# Reading the interface between a minibinder and cytosine deaminase

The starting design was a helical minibinder of 63 residues that lay with its first and third helices against cytosine deaminase, the target. All the complexes described here were modelled by computer, so the structures and the binding outcomes are predictions, not measurements.

Target sequence: MAPHDLPEPRMITTPDYQALLQTAIAEARQGLAEGGVPIGAALYHNDGRLLGCGHNRRVQEGDPSVHGETDAFRKAGRQRRYQDTIMVTTLAPCWYCSGLVRQFNIGTVVVGESRTFQGGIDWLRENGVNVIDLDSQECVDLLGGFIAQYPEIWNEDIGE

Starting binder sequence: SEADELYKEILKEIMKTYFKAFGLENEEDQEKIIKKVLKKYPDYKKTSEALIFASDKIMEALA

This is the structural model for those sequences.
């Protein structure tokens, strides 16, 4: 075997986005168990390290500004840079959270689904953010079940 | 509480997903990490902190 053919050291080189999504789904399910809107999010470094995660707390905290994305972001604490991070969310980020992504140059957004709400994903793509839509039926079903049971709370969360 | 029991089930499922995704296959090491996380974060009110701590411990075990 030539020296150039030696196997590379084992390392995490490509994120398994479906595995990363599971953290956001776990947060969403915990939010649902608390009686809240089941939308979760997680912020990862590109090397796979989980920096923060959270869920929508409009019901739990009486604070409509706490979205899954903003909760995850604050739970990650101060980071030096965000270009090498991935924001993972069960639902496409609204305009507010899309602004967070752009303000801090979060490099990648992974969404569980955008069927229920498309939010700002087109704008993010137009502005150089890598947006990956996993089209997760589990995420659609989770939020859809909540909307079917509590449409008035969902309408509040989207300004309707 | 119901939320606490759901939290524990979800935490274990997510940690199993992490173990698989990051290649931590030793079951004794897996169980040690799960117990450590649940001892430090036994209830749902700290779900985010528990998941972050779990990720840290898995990365340490792989280092």
């Amino acid at each position: 075997m030539a020296p150039h053919d030696l196997p590379e050291p084992r390392m995490i080189t490509t994120p398994d986005y479906q595995a990363l999504l599971q953290t956001a789904i776990a947060e969403a399910r915990q939010g649902l168990a608390e009686g809240g809107v089941p939308i979760g999010a997680a912020l990862y470094h590109n090397d796979g390290r989980l920096l923060g995660c959270g869920h929508n707390r409009r019901v739990q905290e009486g604070d409509p500004s706490v979205h899954g994305e903003t909760d995850a972001f604050r739970k990650a604490g101060r980071q030096r840079r965000y270009q090498d991070t991935i924001m993972v969310t069960t639902l496409a980020p609204c305009w507010y959270c899309s602004g967070l992504v752009r303000q801090f140059n979060i490099g990648t957004v992974v969404v569980g689904e955008s069927r229920t709400f498309q939010g700002g994903i087109d704008w993010l793509r137009e502005n150089g953010v890598n947006v990956i839509d996993l089209d997760s039926q589990e995420c659609v079903d989770l939020l859809g079940g909540f909307i079917a049971q509590y449409p008035e709370i969902w309408n509040e969360d989207i300004g309707e | 509480s119901e939320a606490d029991e759901l939290y524990k089930e979800i935490l274990k499922e997510i940690m199993k997903t992490y173990f698989k995704a990051f290649g931590l296959e030793n079951e004794e090491d897996q169980e040690k990490i799960i117990k450590k996380v649940l001892k430090k974060y036994p209830d749902y009110k700290k779900t985010s902190e528990a998941l972050i701590f779990a990720s840290d411990k898995i990365m340490e075990a792989l280092a």

Along the binder's first helix, L6, I10, I14 and T17 followed a target helix running from A19 to A33. Binder Y18 hydrogen-bonded to target T23 and Y44, and binder F22 rested against target I12 and G48. In the third helix, T47 touched target Q30, S48 hydrogen-bonded to target E27 and the backbone of C53, and L51, I52 and S55 covered the target segment from L50 to C53.

Each mutant carried one substitution in the binder and was compared with the template, meaning the best design up to that point.

## The target's G48–L50 loop and the edge of the first helix

With S to N at position 55, predicted binding went up sharply. In the third helix, serine had touched target L50 and hydrogen-bonded to its backbone. Asparagine kept those interactions, added a hydrogen bond to the backbone of target G48 and leaned against R49. Its longer amide side chain probably reached loop backbone that the short hydroxyl could not. Elsewhere, binder T47 gained a hydrogen bond to target Q30, while binder I10 and I14 loosened from the target helix. This mutant became the template.

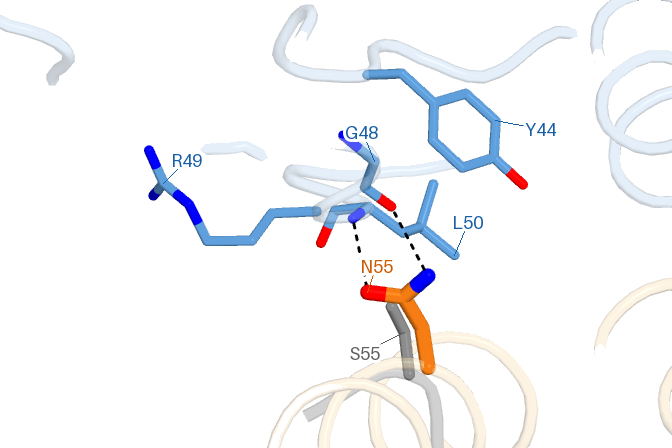
S to N at binder position 55, with the old side chain in gray, the new one in orange, and target Y44, G48, R49 and L50 in blue. Here and below, any dashes link polar atoms that lie close in one sampled model; a bond that most other predictions lack is treated as absent in the text.

Changing I to A at position 10 improved predicted binding. By now this first-helix isoleucine only grazed target A26 and R29, and alanine made no lasting contact. Binder I14 also lost its contact with target Q22, and binder Y18 its hydrogen bond to target Y44. These losses did not explain the gain, although alanine's strong preference for helices may have helped. The substitution was kept alongside N55.

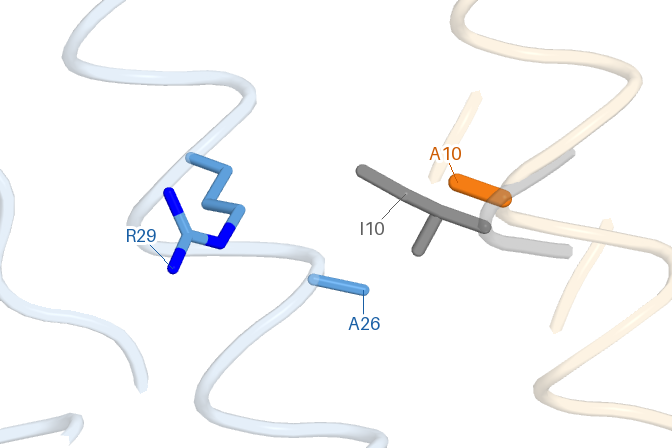
I to A at binder position 10, beside target A26 and R29.

## The third helix and the target's G48–C53 segment

The predicted effect of N to D at position 55 was strongly negative. Aspartate still bonded to the backbone of target L50 but lost the G48 hydrogen bond and the R49 contact, and binder M59 came away from G48. The two side chains are almost the same shape, but asparagine can donate hydrogen bonds, whereas charged aspartate only accepts them. The loop therefore seemed to need a donor here. N55 stayed.

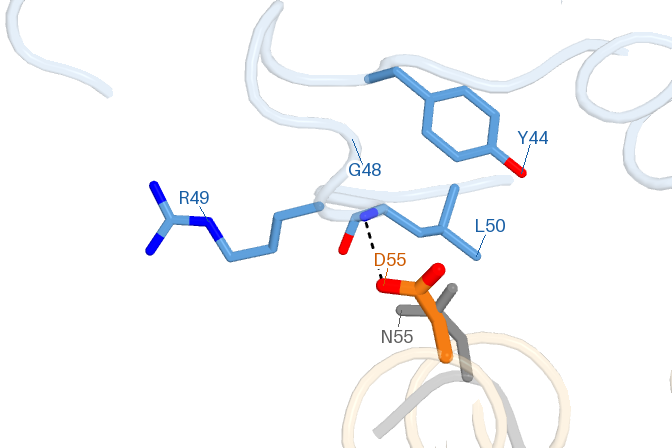
N to D at binder position 55, with target G48, R49 and L50.

For L to N at position 51, the binding outlook was much poorer. Leucine had bridged target T23 and C53, while asparagine reached only T23, and binder T47 no longer rested against target Q30. An amide pays a price for leaving water, and it probably found no compensating partner in a spot suited to a nonpolar side chain. The template kept its leucine.

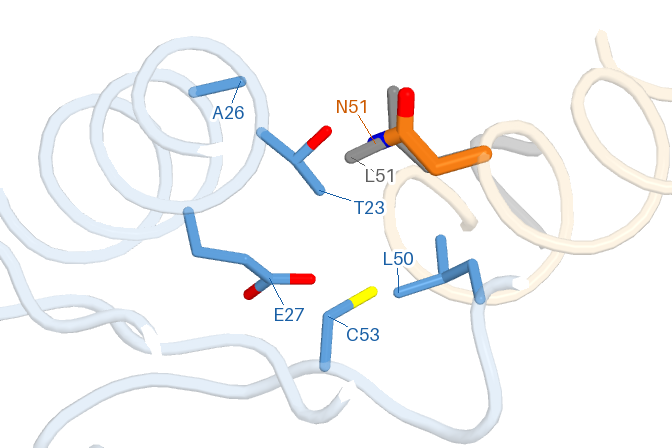
L to N at binder position 51, near target T23 and C53.

With I to A at position 52, predicted binding fell steeply. Isoleucine had nestled against target L50, which alanine's methyl group could scarcely reach, and binder T47 lost its contact with target A26. The likely cost was the loss of hydrophobic burial between two sizeable aliphatic side chains. I52 was retained.

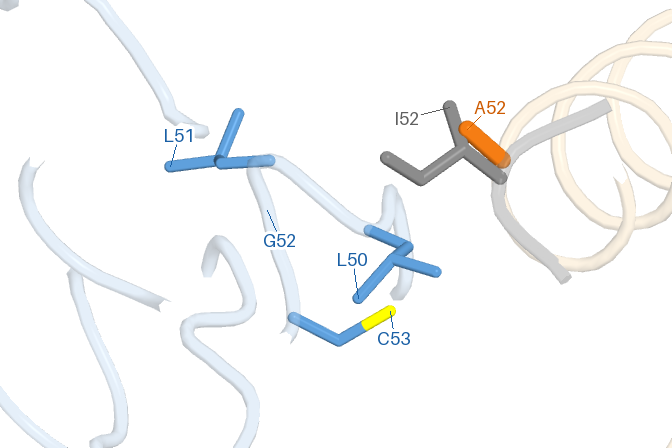
I to A at binder position 52, facing target L50, L51, G52 and C53.

Changing S to A at position 48 greatly reduced predicted binding. The serine hydroxyl had hydrogen-bonded to target E27 and the backbone of C53. The mutant could not be placed on the target with confidence, so its contacts were unknown. Since alanine is serine without the hydroxyl, those hydrogen bonds plausibly helped to fix the third helix in place. The substitution was dropped.

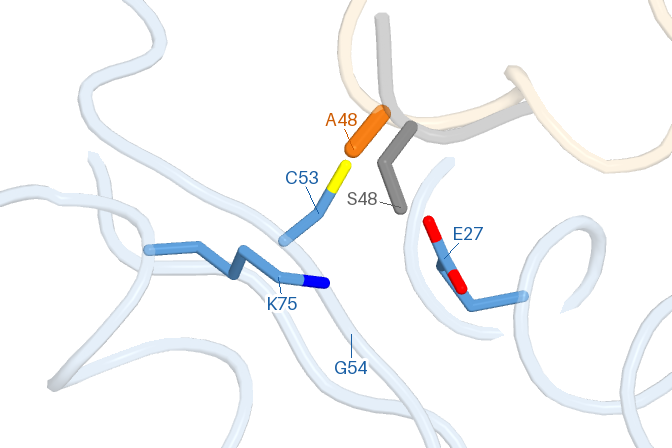
S to A at binder position 48, with target E27, C53, G54 and K75.

## The first helix and the connecting loop

The predicted effect of F to L at position 22 was strongly negative. Phenylalanine, late in the first helix, had lain against target G48, whereas leucine merely brushed target R10. Binder A21 also parted from target D16, and binder M59 from G48. Glycine leaves its backbone exposed, and a flat ring may cover that surface better than a branched side chain. F22 stayed.

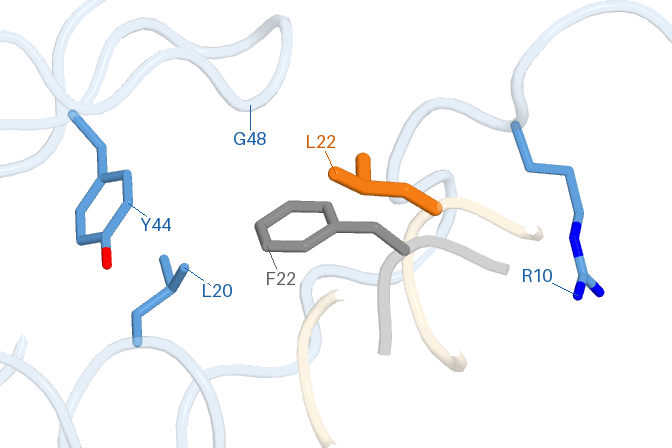
F to L at binder position 22, among target R10, L20, Y44 and G48.

For K to H at position 45, the binding outlook was about neutral. Lysine, in the loop before the third helix, had only skimmed target Q30. The mutant formed a hydrogen bond to Q30 through its own backbone, and binder I14 settled against target A26. A backbone bond needs no particular side chain, which may be why the exchange mattered little. The template was unchanged.

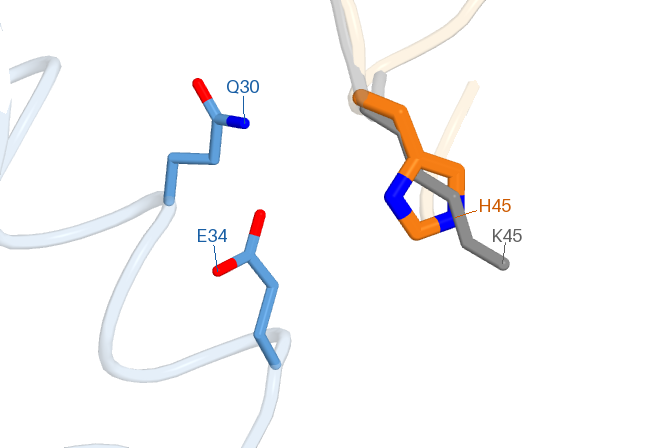
K to H at binder position 45, near target Q30 and E34.

With Y to T at position 18, predicted binding went down. Tyrosine had reached from the first helix to hydrogen-bond with target T23. Threonine held no stable contact, and binder T47 slipped from target A26 and Q30. Both residues carry a hydroxyl, but threonine probably held it too close to the helix to span the gap. Y18 was retained.

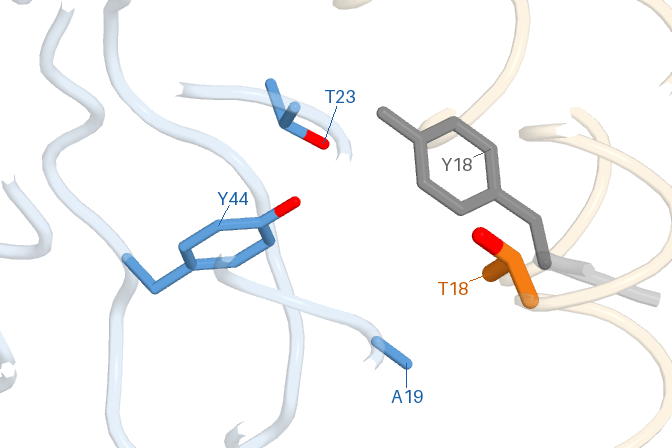
Y to T at binder position 18, with target A19, T23 and Y44.

Changing I to N at position 14 reduced predicted binding by a large margin. Isoleucine had made only light contact with target Q22 and A26, and asparagine made similarly light contact with these and T23. However, the whole binder shifted. Some contacts formed, including binder T17 with target Q22, while binder A21 left target D16 and binder T47 left A26. The nonpolar isoleucine may have supported the binder's fold or seating more than its direct contacts suggested, and it was kept.

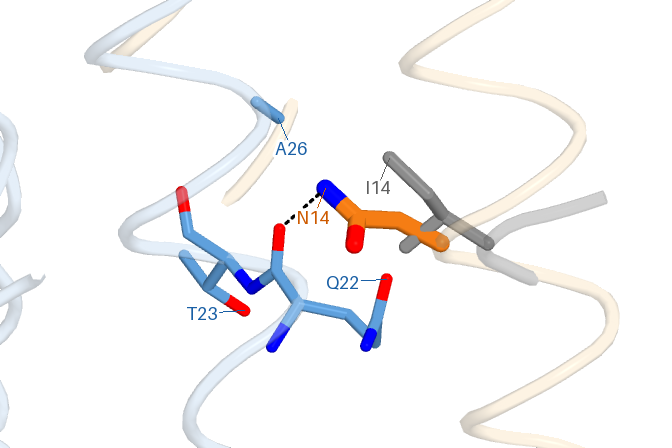
I to N at binder position 14, opposite target Q22, T23 and A26.

The predicted effect of A to E at position 3 was positive. Neither residue made a persistent contact with the target, so the interface offered no explanation. A negative charge near a helix's amino terminus often stabilizes it, which was one possible reason. This mutant, carrying E3, A10 and N55, became the template.

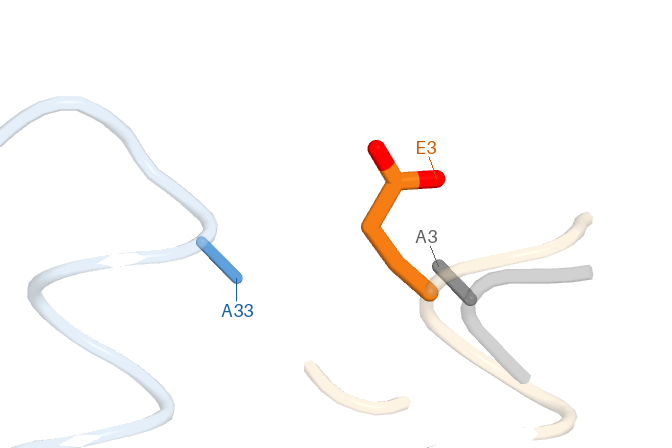
A to E at binder position 3, with target A33.

## Along the target's A19–A33 helix and the neighbouring loop

For T to L at position 47, the binding outlook was far worse. Threonine, early in the third helix, had fitted against target A26 and Q30 and hydrogen-bonded to Q30 through both its side chain and its backbone. The modelling gave no reliable placement for the mutant. Leucine lacks the hydroxyl and is bulkier, so lost bonding, crowding or both could have been responsible. T47 stayed.

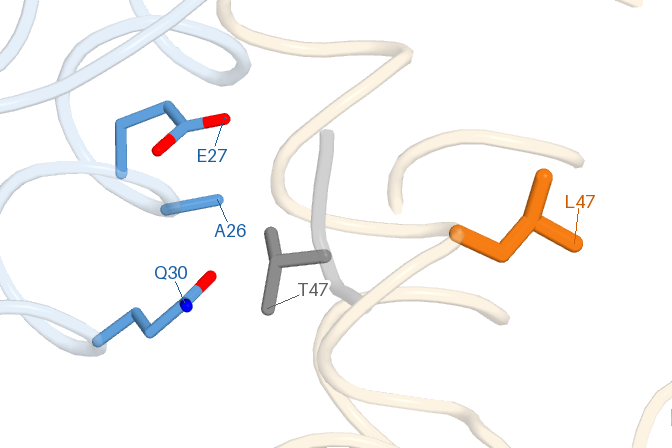
T to L at binder position 47, with the mutant overlaid on the earlier design's pose beside target A26, E27 and Q30.

With T to A at position 17, predicted binding dropped sharply. Both residues touched target A19 from the first helix. Elsewhere, binder Y44 gained a contact with target Q30, and binder T47 lost one with A26. These small changes did not account for so large an effect, though threonine may have filled the space more snugly. The substitution was not carried forward.

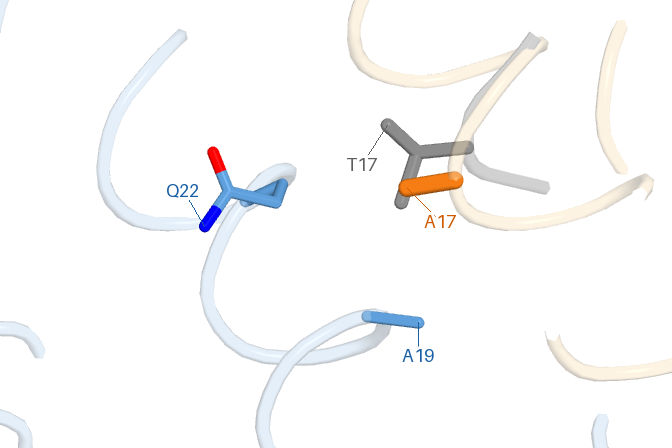
T to A at binder position 17, next to target A19 and Q22.

Changing N to Y at position 55 greatly reduced predicted binding. Asparagine's bonds to the backbone of target G48 and L50 were at stake, and the mutant's position on the target was too uncertain to interpret. Tyrosine can donate a hydrogen bond, but only from the far end of a large ring. Taken with serine and aspartate, this suggested that the site needed a compact donor of the right reach. N55 remained.

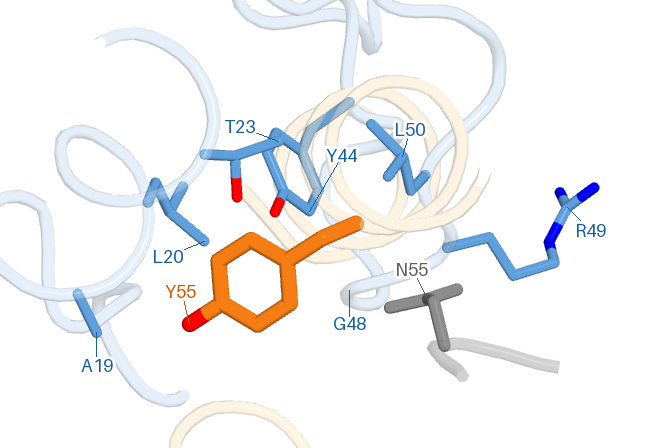
N to Y at binder position 55, with the mutant overlaid on the earlier design's pose near target Y44, G48, R49 and L50.

## The outer ends of the binder's helices

The predicted effect of L to V at position 6 was essentially neutral. Although leucine had touched target A33 in the starting design, it had no regular partner in the template, and valine had none either. A conservative change away from the contact surface apparently mattered little, and L6 was left in place.

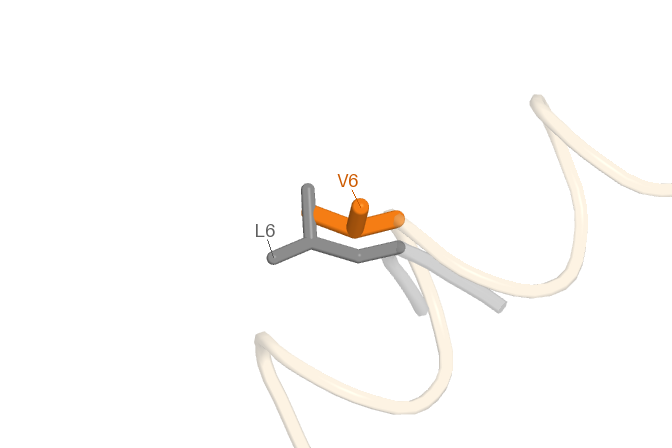
L to V at binder position 6, with no target residue close enough to be drawn.

For M to Y at position 59, the binding outlook was much poorer. Methionine, late in the third helix, had lain against target G48. Tyrosine met R49 instead, and binder T47 lost its contact with target A26. The flexible methionine probably followed the loop's surface better than a rigid ring could. Binder Y18 regained its hydrogen bond to target Y44, as in several other disfavored mutants, so that bond alone was no sign of improvement. M59 was retained.

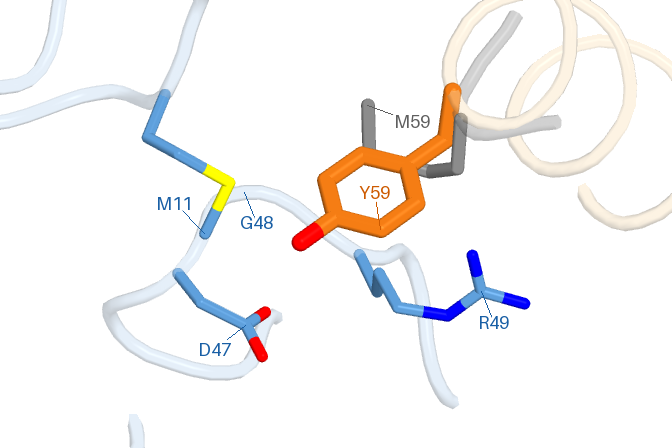
M to Y at binder position 59, near target D47, G48 and R49.

## What this target wants from a binder

The best design combined S to N at position 55, I to A at position 10 and A to E at position 3. It had a confidently modelled interface and was predicted to bind far better than the starting design.

Final binder sequence: SEEDELYKEALKEIMKTYFKAFGLENEEDQEKIIKKVLKKYPDYKKTSEALIFANDKIMEALA

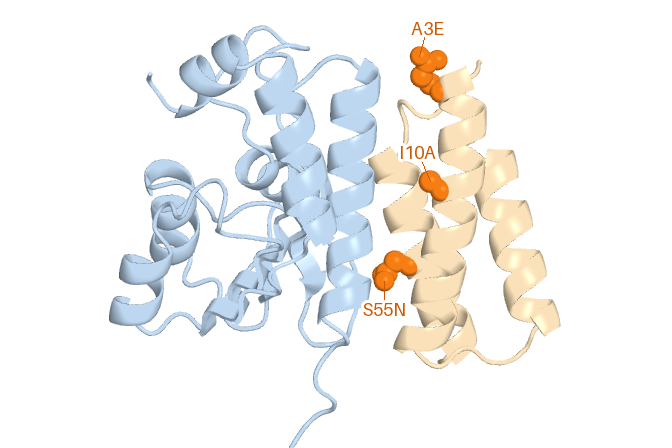
The whole final complex, with the target in pale blue, the binder in pale orange and the side chains that differ from the start as orange spheres.

The predictions favored a third helix with compact polar side chains at key points: binder T47 against target Q30, S48 against target E27, and N55 against the backbone of target G48 and L50. Between them, they favored sizeable nonpolar residues, with binder L51 over target T23 and C53 and binder I52 against target L50. Target G48 was best covered by the binder's aromatic F22 and flexible M59.

On the binder's first helix, the predictions favored Y18 for its reach to target T23, along with I14 and T17, whose value the contacts explained less well. Alanine at position 10 and glutamate at position 3 were preferred without touching the target, and positions 6 and 45 tolerated the substitutions tried.

The changes to avoid, according to the predictions, were a negative charge or a large ring at position 55, loss of the hydroxyl at 47 or 48, a polar amide at 14 or 51, a smaller side chain at 17, 18, 22 or 52, and tyrosine at 59.